# Shaping a minibinder for an NHR domain

How does a small protein recognize a surface that mixes exposed backbone, hydrophobic side chains and charged loops? Backbone needs hydrogen bond partners, hydrophobic groups need cover, and charges are costly to take out of water. We meet this problem in an NHR domain-containing protein from Littorina saxatilis, approached with a 64-residue minibinder.

Target sequence: MSVVQVQINEIDINYYNTYLGVVTKSPDTFTLPDTFTDPDPAALCVGSDRIVVFGAWKQEKWPVLDELAAGSKVGLAVDTDRSLHLYVDGKHQGVVAPDIPTPCYFMFDMVSRCTKVTALPVTSVP

Starting binder: MIRIRSQRTSSRGFIRVTINEDGSVIVEKDDRPPVAVRFDDPDGTSVEVLPSSKEAEIEIEVKR

Backbone model:
Amino acid sequence: MSVVQVQINEIDINYYNTYLGVVTKSPDTFTLPDTFTDPDPAALCVGSDRIVVFGAWKQEKWPVLDELAAGSKVGLAVDTDRSLHLYVDGKHQGVVAPDIPTPCYFMFDMVSRCTKVTALPVTSVP
Amino acid sequence: MIRIRSQRTSSRGFIRVTINEDGSVIVEKDDRPPVAVRFDDPDGTSVEVLPSSKEAEIEIEVKR
């Protein structure tokens, strides 16, 4: 199982939310959305206080996402059972959602809080 | 592959993308333009900067 990871290098403390997730369309095949938090049938977006699952809002809390700071490492993986997993600093936080369509593409939102990040090479995790 | 799409709507915004030799990619922005990092397919080395209703100047640096 591959885990894609982003290391957060800098944040703007005046902004609060960090969102991340998956998109079910290749970047070659659609126009990219302006923001993850707008409902989109091709996108799943998880944040600290909600998740948007392919266009549907759900009230689900992931407070660890409010704790991300400079130096934090956040990751996503889709396992062989098509469950989406969240990792923070290498620690598994849980299953965000089941039944993720394949193929899918991981996305990390820099709309507000995160101002500098490093996308790590995909092969860096077992 | 690095894909950057932007439509400039503000003179203050910028996005800087730095590609390192180890395959990591640094993405930096000021506080205006929305940006997202996307990982393409299992070979997963591309990073995309999403366009927004407000666009920025984009600067690319390759470090060796």
């Amino acid at each position: 199982m591959s885990v894609v990871q982003v290391q957060i290098n800098e944040i703007d403390i005046n902004y609060y939310n960090t969102y991340l997730g998956v998109v079910t369309k290749s970047p070659d095949t659609f126009t990219l959305p302006d923001t993850f938090t707008d409902p989109d049938p091709a996108a799943l977006c998880v944040g600290s206080d909600r998740i948007v699952v392919f266009g549907a809002w759900k009230q689900e809390k992931w407070p660890v996402l409010d704790e991300l700071a400079a130096g934090s490492k956040v990751g996503l993986a889709v396992d062989t059972d098509r469950s989406l997993h969240l990792y923070v600093d290498g620690k598994h936080q849980g299953v965000v959602a089941p039944d993720i369509p394949t193929p899918c593409y991981f996305m990390f939102d820099m709309v507000s809080r995160c101002t500098k990040v490093t996308a790590l090479p995909v092969t860096s995790v077992p | 592959m690095i894909r950057i799409r932007s439509q400039r709507t503000s003179s203050r915004g910028f996005i800087r993308v730095t590609i390192n030799e180890d395959g990591s990619v640094i993405v930096e922005k000021d506080d205006r333009p929305p940006v997202a990092v996307r990982f393409d397919d299992p070979d997963g080395t591309s990073v995309e900067v999403l366009p927004s209703s407000k666009e920025a100047e984009i600067e690319i640096e390759v470090k060796r």

Nothing here is measured: all structures and effects on binding are computed predictions.

At the start, binder strand 3 pairs with the backbone of target T115, V117 and A119, and strand 4 with target F106, F108 and M110. This design is our initial running best.

## 1. Positions 28, 44 and 49

We begin with E to D at position 28, G to L at position 44 and V to Y at position 49, and the design ranks worse. Binder E28 originally rests against target K116, while the other two positions hardly engage the target. The mutant cannot be placed reliably, so its contacts offer no explanation. We keep the starting design.

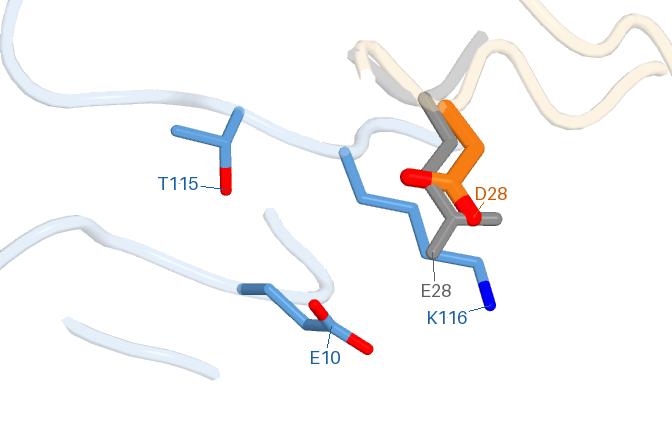
E to D at position 28, with the old side chain gray, the new one orange, and target E10, T115 and K116 blue. Here and below, any dashes link polar atoms that lie close in one sampled model; the text goes by what most predictions agree on, which may be fewer bonds.

## 2. Positions 40 and 53

With D to L at position 40 and S to D at position 53, predicted binding is essentially unchanged. Leucine settles against target P27, which the aspartate only grazes, and position 53 has no lasting contact either way. Neither mutation is kept.

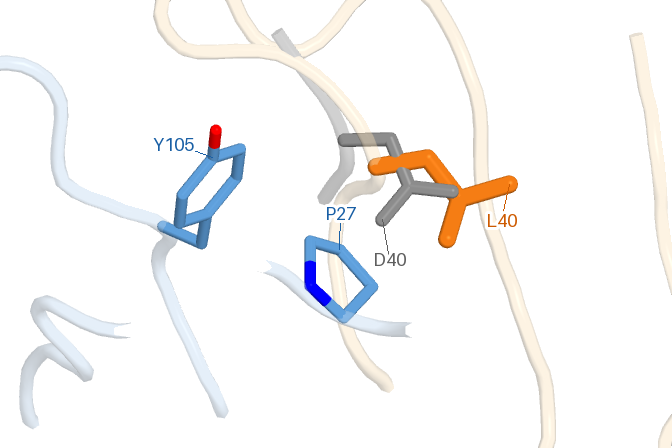
D to L at position 40, beside target P27 and Y105.

## 3. Positions 34, 40 and 51

Now take P to R at position 34, D to P at position 40 and P to G at position 51. This is a better predicted binder. Where binder P34 simply leans on target V111, arginine also reaches L32 and T35, hydrogen bonds to the backbone of target P33 and D34, and forms a salt bridge with D109. Binder P40 meets target P27, and G51 gives up a faint loop contact.

A long, positive hydrogen bond donor suits this acidic region, making arginine the likeliest contributor, though it is not tested alone. All three mutations carry forward.

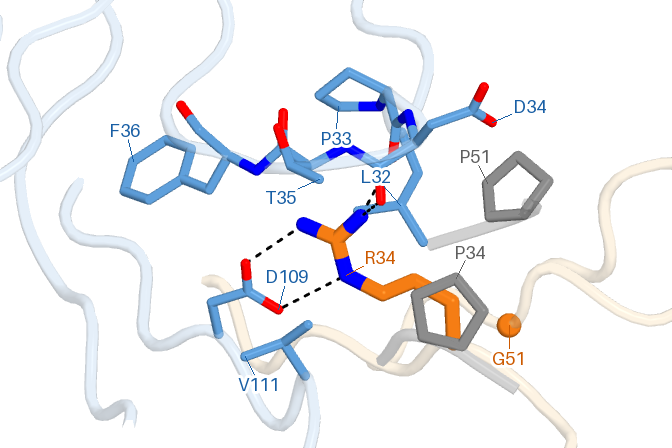
P to R at position 34 and P to G at position 51, with target L32 through F36, D109 and V111.

## 4. Positions 38, 41 and 52

Next come R to F at position 38, D to Y at position 41 and S to R at position 52, and predicted binding improves. Binder F38 trades a hydrogen bond to the target P27 backbone for wider packing that adds V23 and Y105. Unlike the nearly detached aspartate, binder Y41 lies against target V78, T102, C104 and F106, hydrogen bonds to the V78 backbone, and extends strand pairing to C104.

Binder R52 replaces a glancing contact with a hydrogen bond to the target L32 backbone and a salt bridge to target D34. Any of these could help, and all enter the running best.

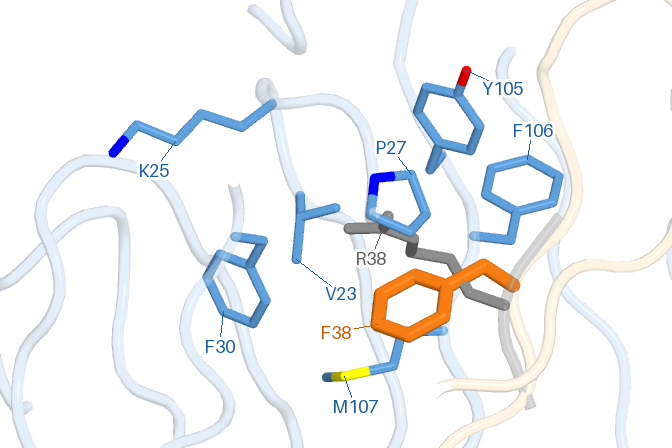
R to F at position 38, among target V23, P27, F30, Y105 and M107.

## 5. Positions 39 and 48

Combining F to I at position 39 with E to T at position 48 is expected to enhance affinity. Isoleucine keeps the contact with target V4 and the backbone pairing with F106, but sheds packing against V6, F106 and A119. Threonine, like glutamate, touches target P27. Meanwhile, binder Y41 picks up target S2.

Perhaps the β-branched residues favor their strands, since the contacts alone do not clearly explain the gain. We keep both.

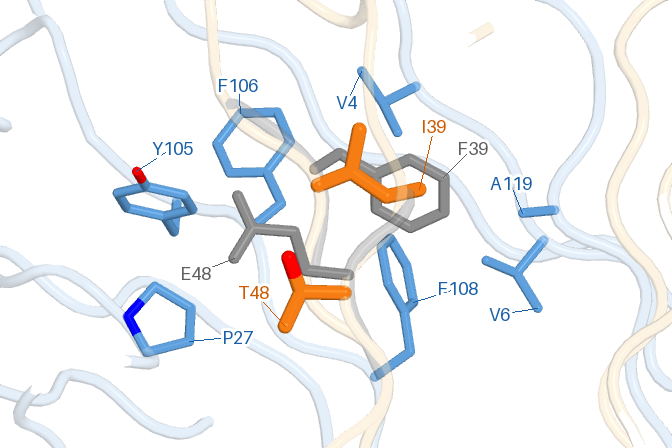
F to I at position 39 and E to T at position 48, with target V4, V6, P27, F106 and A119.

## 6. Positions 38, 41 and 52

Suppose we make F to R at position 38, Y to D at position 41 and R to S at position 52, restoring the original residues. The design ranks far worse. Of the hydrophobic patch, binder R38 retains only target Y105, while D41 and S52 make no stable contact. This supports the value of the trio without separating its members. Design 5 remains the running best.

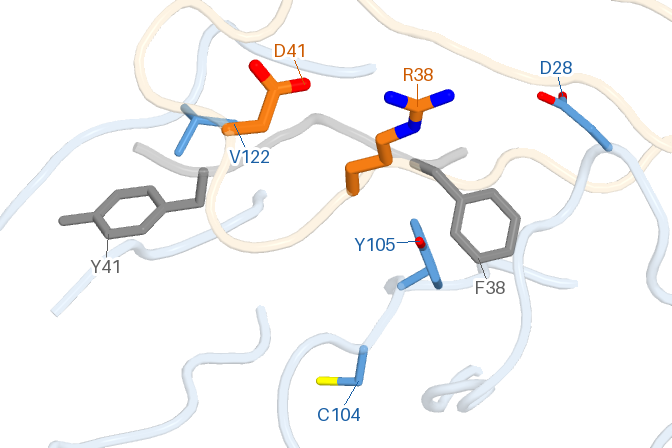
F to R at position 38 and Y to D at position 41, with the old binder overlaid on the new pose near target D28, C104, Y105 and V122.

## 7. Positions 19 and 36

I to L at position 19 and A to Q at position 36 give a poorer predicted binder. Position 19 stays off the interface. Glutamine adds target L32 and D109 to alanine's contact with M107, but binder R34 loses target L32, and binder F38 loses target F30. The larger side chain may crowd its neighbors, although an effect of L19 on the fold is also possible. We discard both.

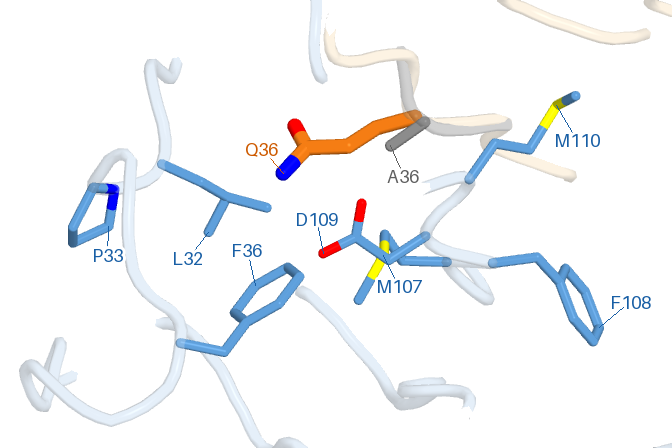
A to Q at position 36, near target L32, M107 and D109.

## 8. Positions 29 and 36

Pair K to N at position 29 with A to Q at position 36, and predicted binding is reduced. Asparagine preserves lysine's contacts with target M110 and T115. Glutamine leaves target M107 and hydrogen bonds to D109, while binder R34 loses packing against target L32 and D34. Both glutamine designs disturb R34, which suggests that position 36 should stay small. The running best stands.

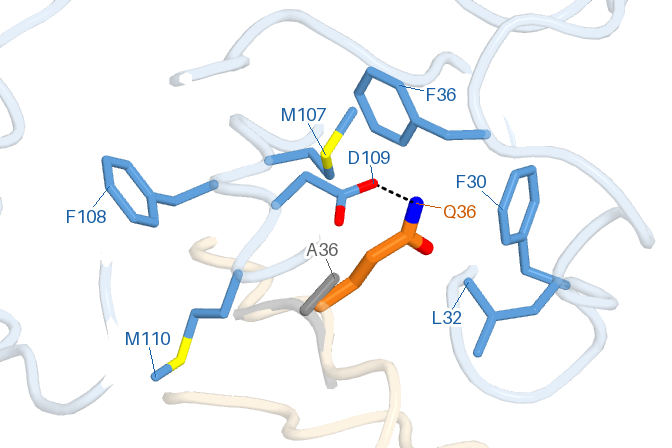
A to Q at position 36, with target L32, F36, M107, D109 and M110.

## 9. Positions 28 and 59

Here we have E to D at position 28 and E to I at position 59, and the design is predicted to bind far more weakly. In the running best, binder E28 lies against target K116, and binder E59 against target D28. No trustworthy complex emerges for the mutant. The mutation shared with design 1 casts suspicion on the shorter acid, without isolating it. Neither change survives.

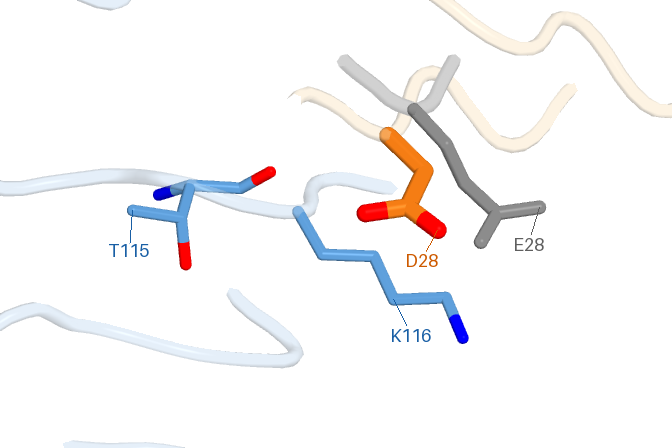
E to D at position 28, beside target T115 and K116.

## 10. Positions 34 and 50

R to D at position 34 with L to P at position 50 is expected to reduce affinity. The aspartate touches only target V111, giving up arginine's loop hydrogen bonds and its salt bridge to target D109. Proline merely brushes target P27, where leucine makes steady contact. An acid facing acids and a proline within a strand are both plausible liabilities, and we keep neither.

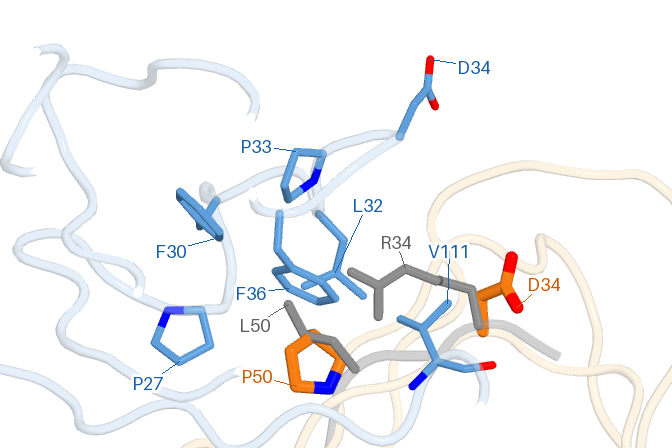
R to D at position 34 and L to P at position 50, with target P27, L32, D34 and V111.

## 11. Positions 5 and 50

With R to H at position 5 and L to W at position 50, the design ranks worse. Histidine still touches target D28 but loses arginine's hydrogen bond to its backbone. Tryptophan leaves target P27 for T31 and L32, and hydrogen bonds to the F30 backbone. Its bulk may fit this loop poorly, but these exchanges give no clear cause. We stay with design 5.

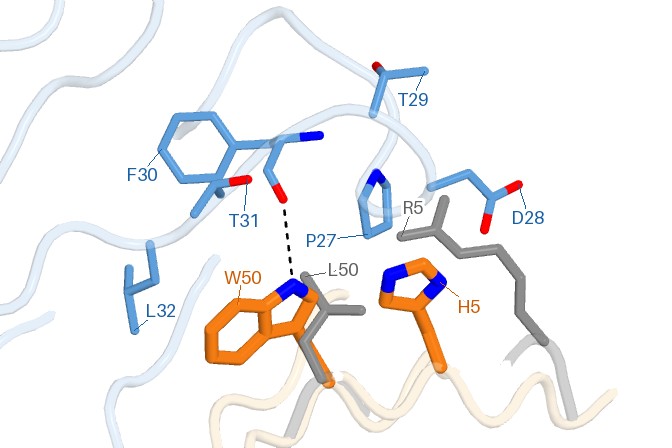
L to W at position 50 and R to H at position 5, along target P27 through L32.

## 12. Positions 27, 28 and 50

Consider V to A at position 27, E to I at position 28 and L to I at position 50. The result is a far poorer predicted binder. The original residues contact target M110, K116 and P27, respectively, and the mutant has no dependable placement to compare. Once again, this happens when binder E28 is replaced alongside other residues. All three mutations are dropped.

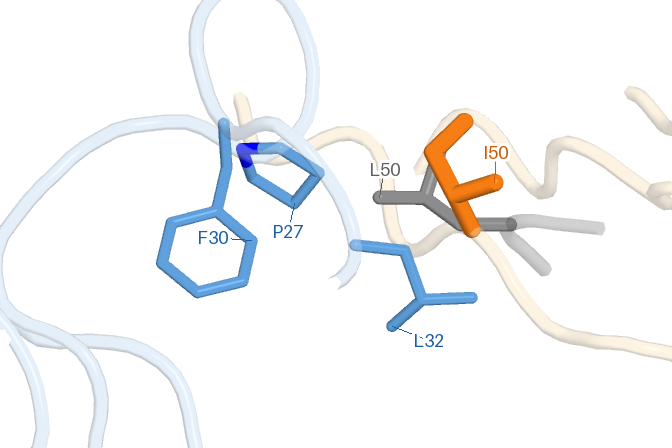
L to I at position 50, with the variant overlaid on the earlier pose beside target P27, F30 and L32.

## 13. Positions 37 and 41

After V to H at position 37 and Y to T at position 41, predicted binding is greatly reduced. Both positions keep their backbone pairing, with target F108 and C104. What disappears is tyrosine's broad packing and its hydrogen bonds to the backbone of target S2 and V78. Strand pairing alone therefore seems insufficient, though histidine may carry its own cost. The running best is unchanged.

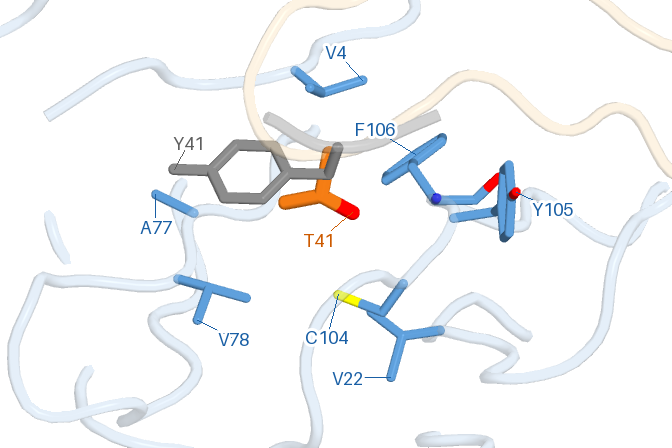
Y to T at position 41, among target V4, A77, V78, C104 and F106.

## 14. Positions 27 and 41

Now try V to I at position 27 and Y to W at position 41. This design ranks about the same. Isoleucine keeps target M110 and adds packing against V117. Tryptophan lacks tyrosine's side-chain hydrogen bonds but still covers target V78 and F106. Aromatic packing may be what matters most here, unless isoleucine is offsetting a loss. We retain valine and tyrosine.

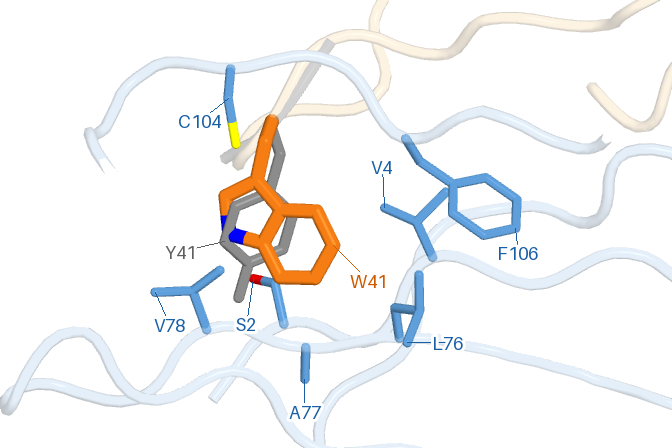
Y to W at position 41, with target S2, V4, V78, C104 and F106.

## 15. Positions 34, 38 and 52

Given R to K at position 34, F to Y at position 38 and R to M at position 52, the design is predicted to bind much more weakly. Lysine forms its salt bridge with target D34 instead of D109. Tyrosine keeps only target P27 from the hydrophobic patch, and methionine loses arginine's polar contacts.

The binder also shifts, breaking backbone pairing with target F108 and M110. A hydroxyl may be awkward in that patch, but we cannot assign the blame. None of these mutations is kept.

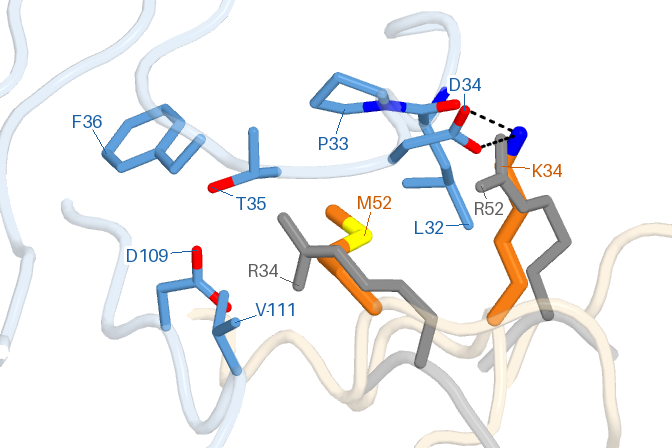
R to K at position 34 and R to M at position 52, near target L32, P33, D34 and D109.

## 16. Positions 5 and 59

R to E at position 5 and E to R at position 59 yield a design predicted to bind more tightly. Binder E59 sits close to the like-charged target D28, and arginine turns that encounter into a salt bridge. Position 5 lets go of target D28 altogether. Replacing repulsion with attraction probably outweighs that loss, and both mutations are kept.

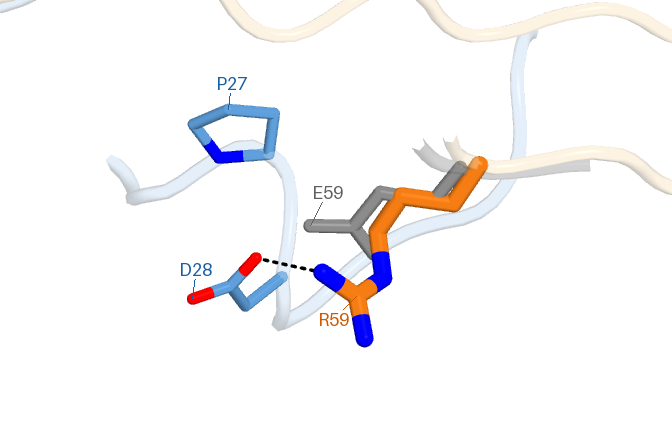
E to R at position 59, beside target P27 and D28.

## What this target wants

Design 16 is the overall best, combining the mutations of designs 3, 4, 5 and 16. It ranks far better than the start, and its interface is predicted with confidence.

Final binder: MIRIESQRTSSRGFIRVTINEDGSVIVEKDDRPRVAVFIPYPDGTSVTVLGRSKEAEIRIEVKR

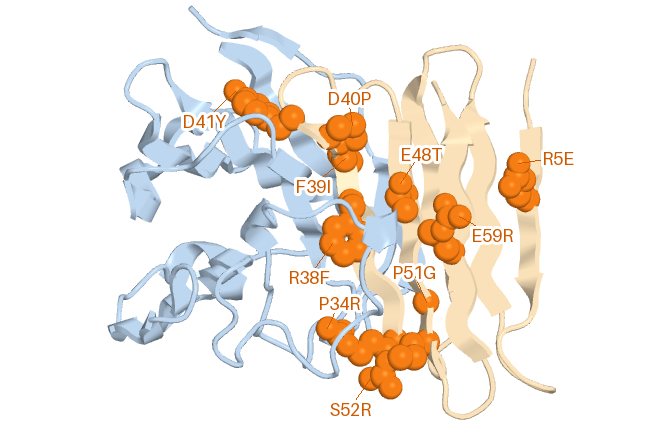
The whole final complex, with the target pale blue, the binder pale orange, and side chains that differ from the start as orange spheres.

The predictions favor a binder whose strands 3 and 4 pair with the target backbone and carry well-fitted hydrophobic side chains. That means an aromatic residue at position 41 against target V78 and F106, and phenylalanine at 38 over target V23, P27, F30 and M107. Isoleucine at 39, threonine at 48 and leucine at 50 fit around them.

Toward the acidic loops, they favor arginine: binder position 34 for target D109, 52 for target D34, and 59 for target D28. They also favor retaining binder E28 beside target K116.

Because the mutations come in groups, advice on any single position is an inference. With that caution, the predictions argue against small polar residues at 41, arginine or tyrosine at 38, glutamine at 36, proline or tryptophan at 50, and acids at 34 or 59, where the target is already negative.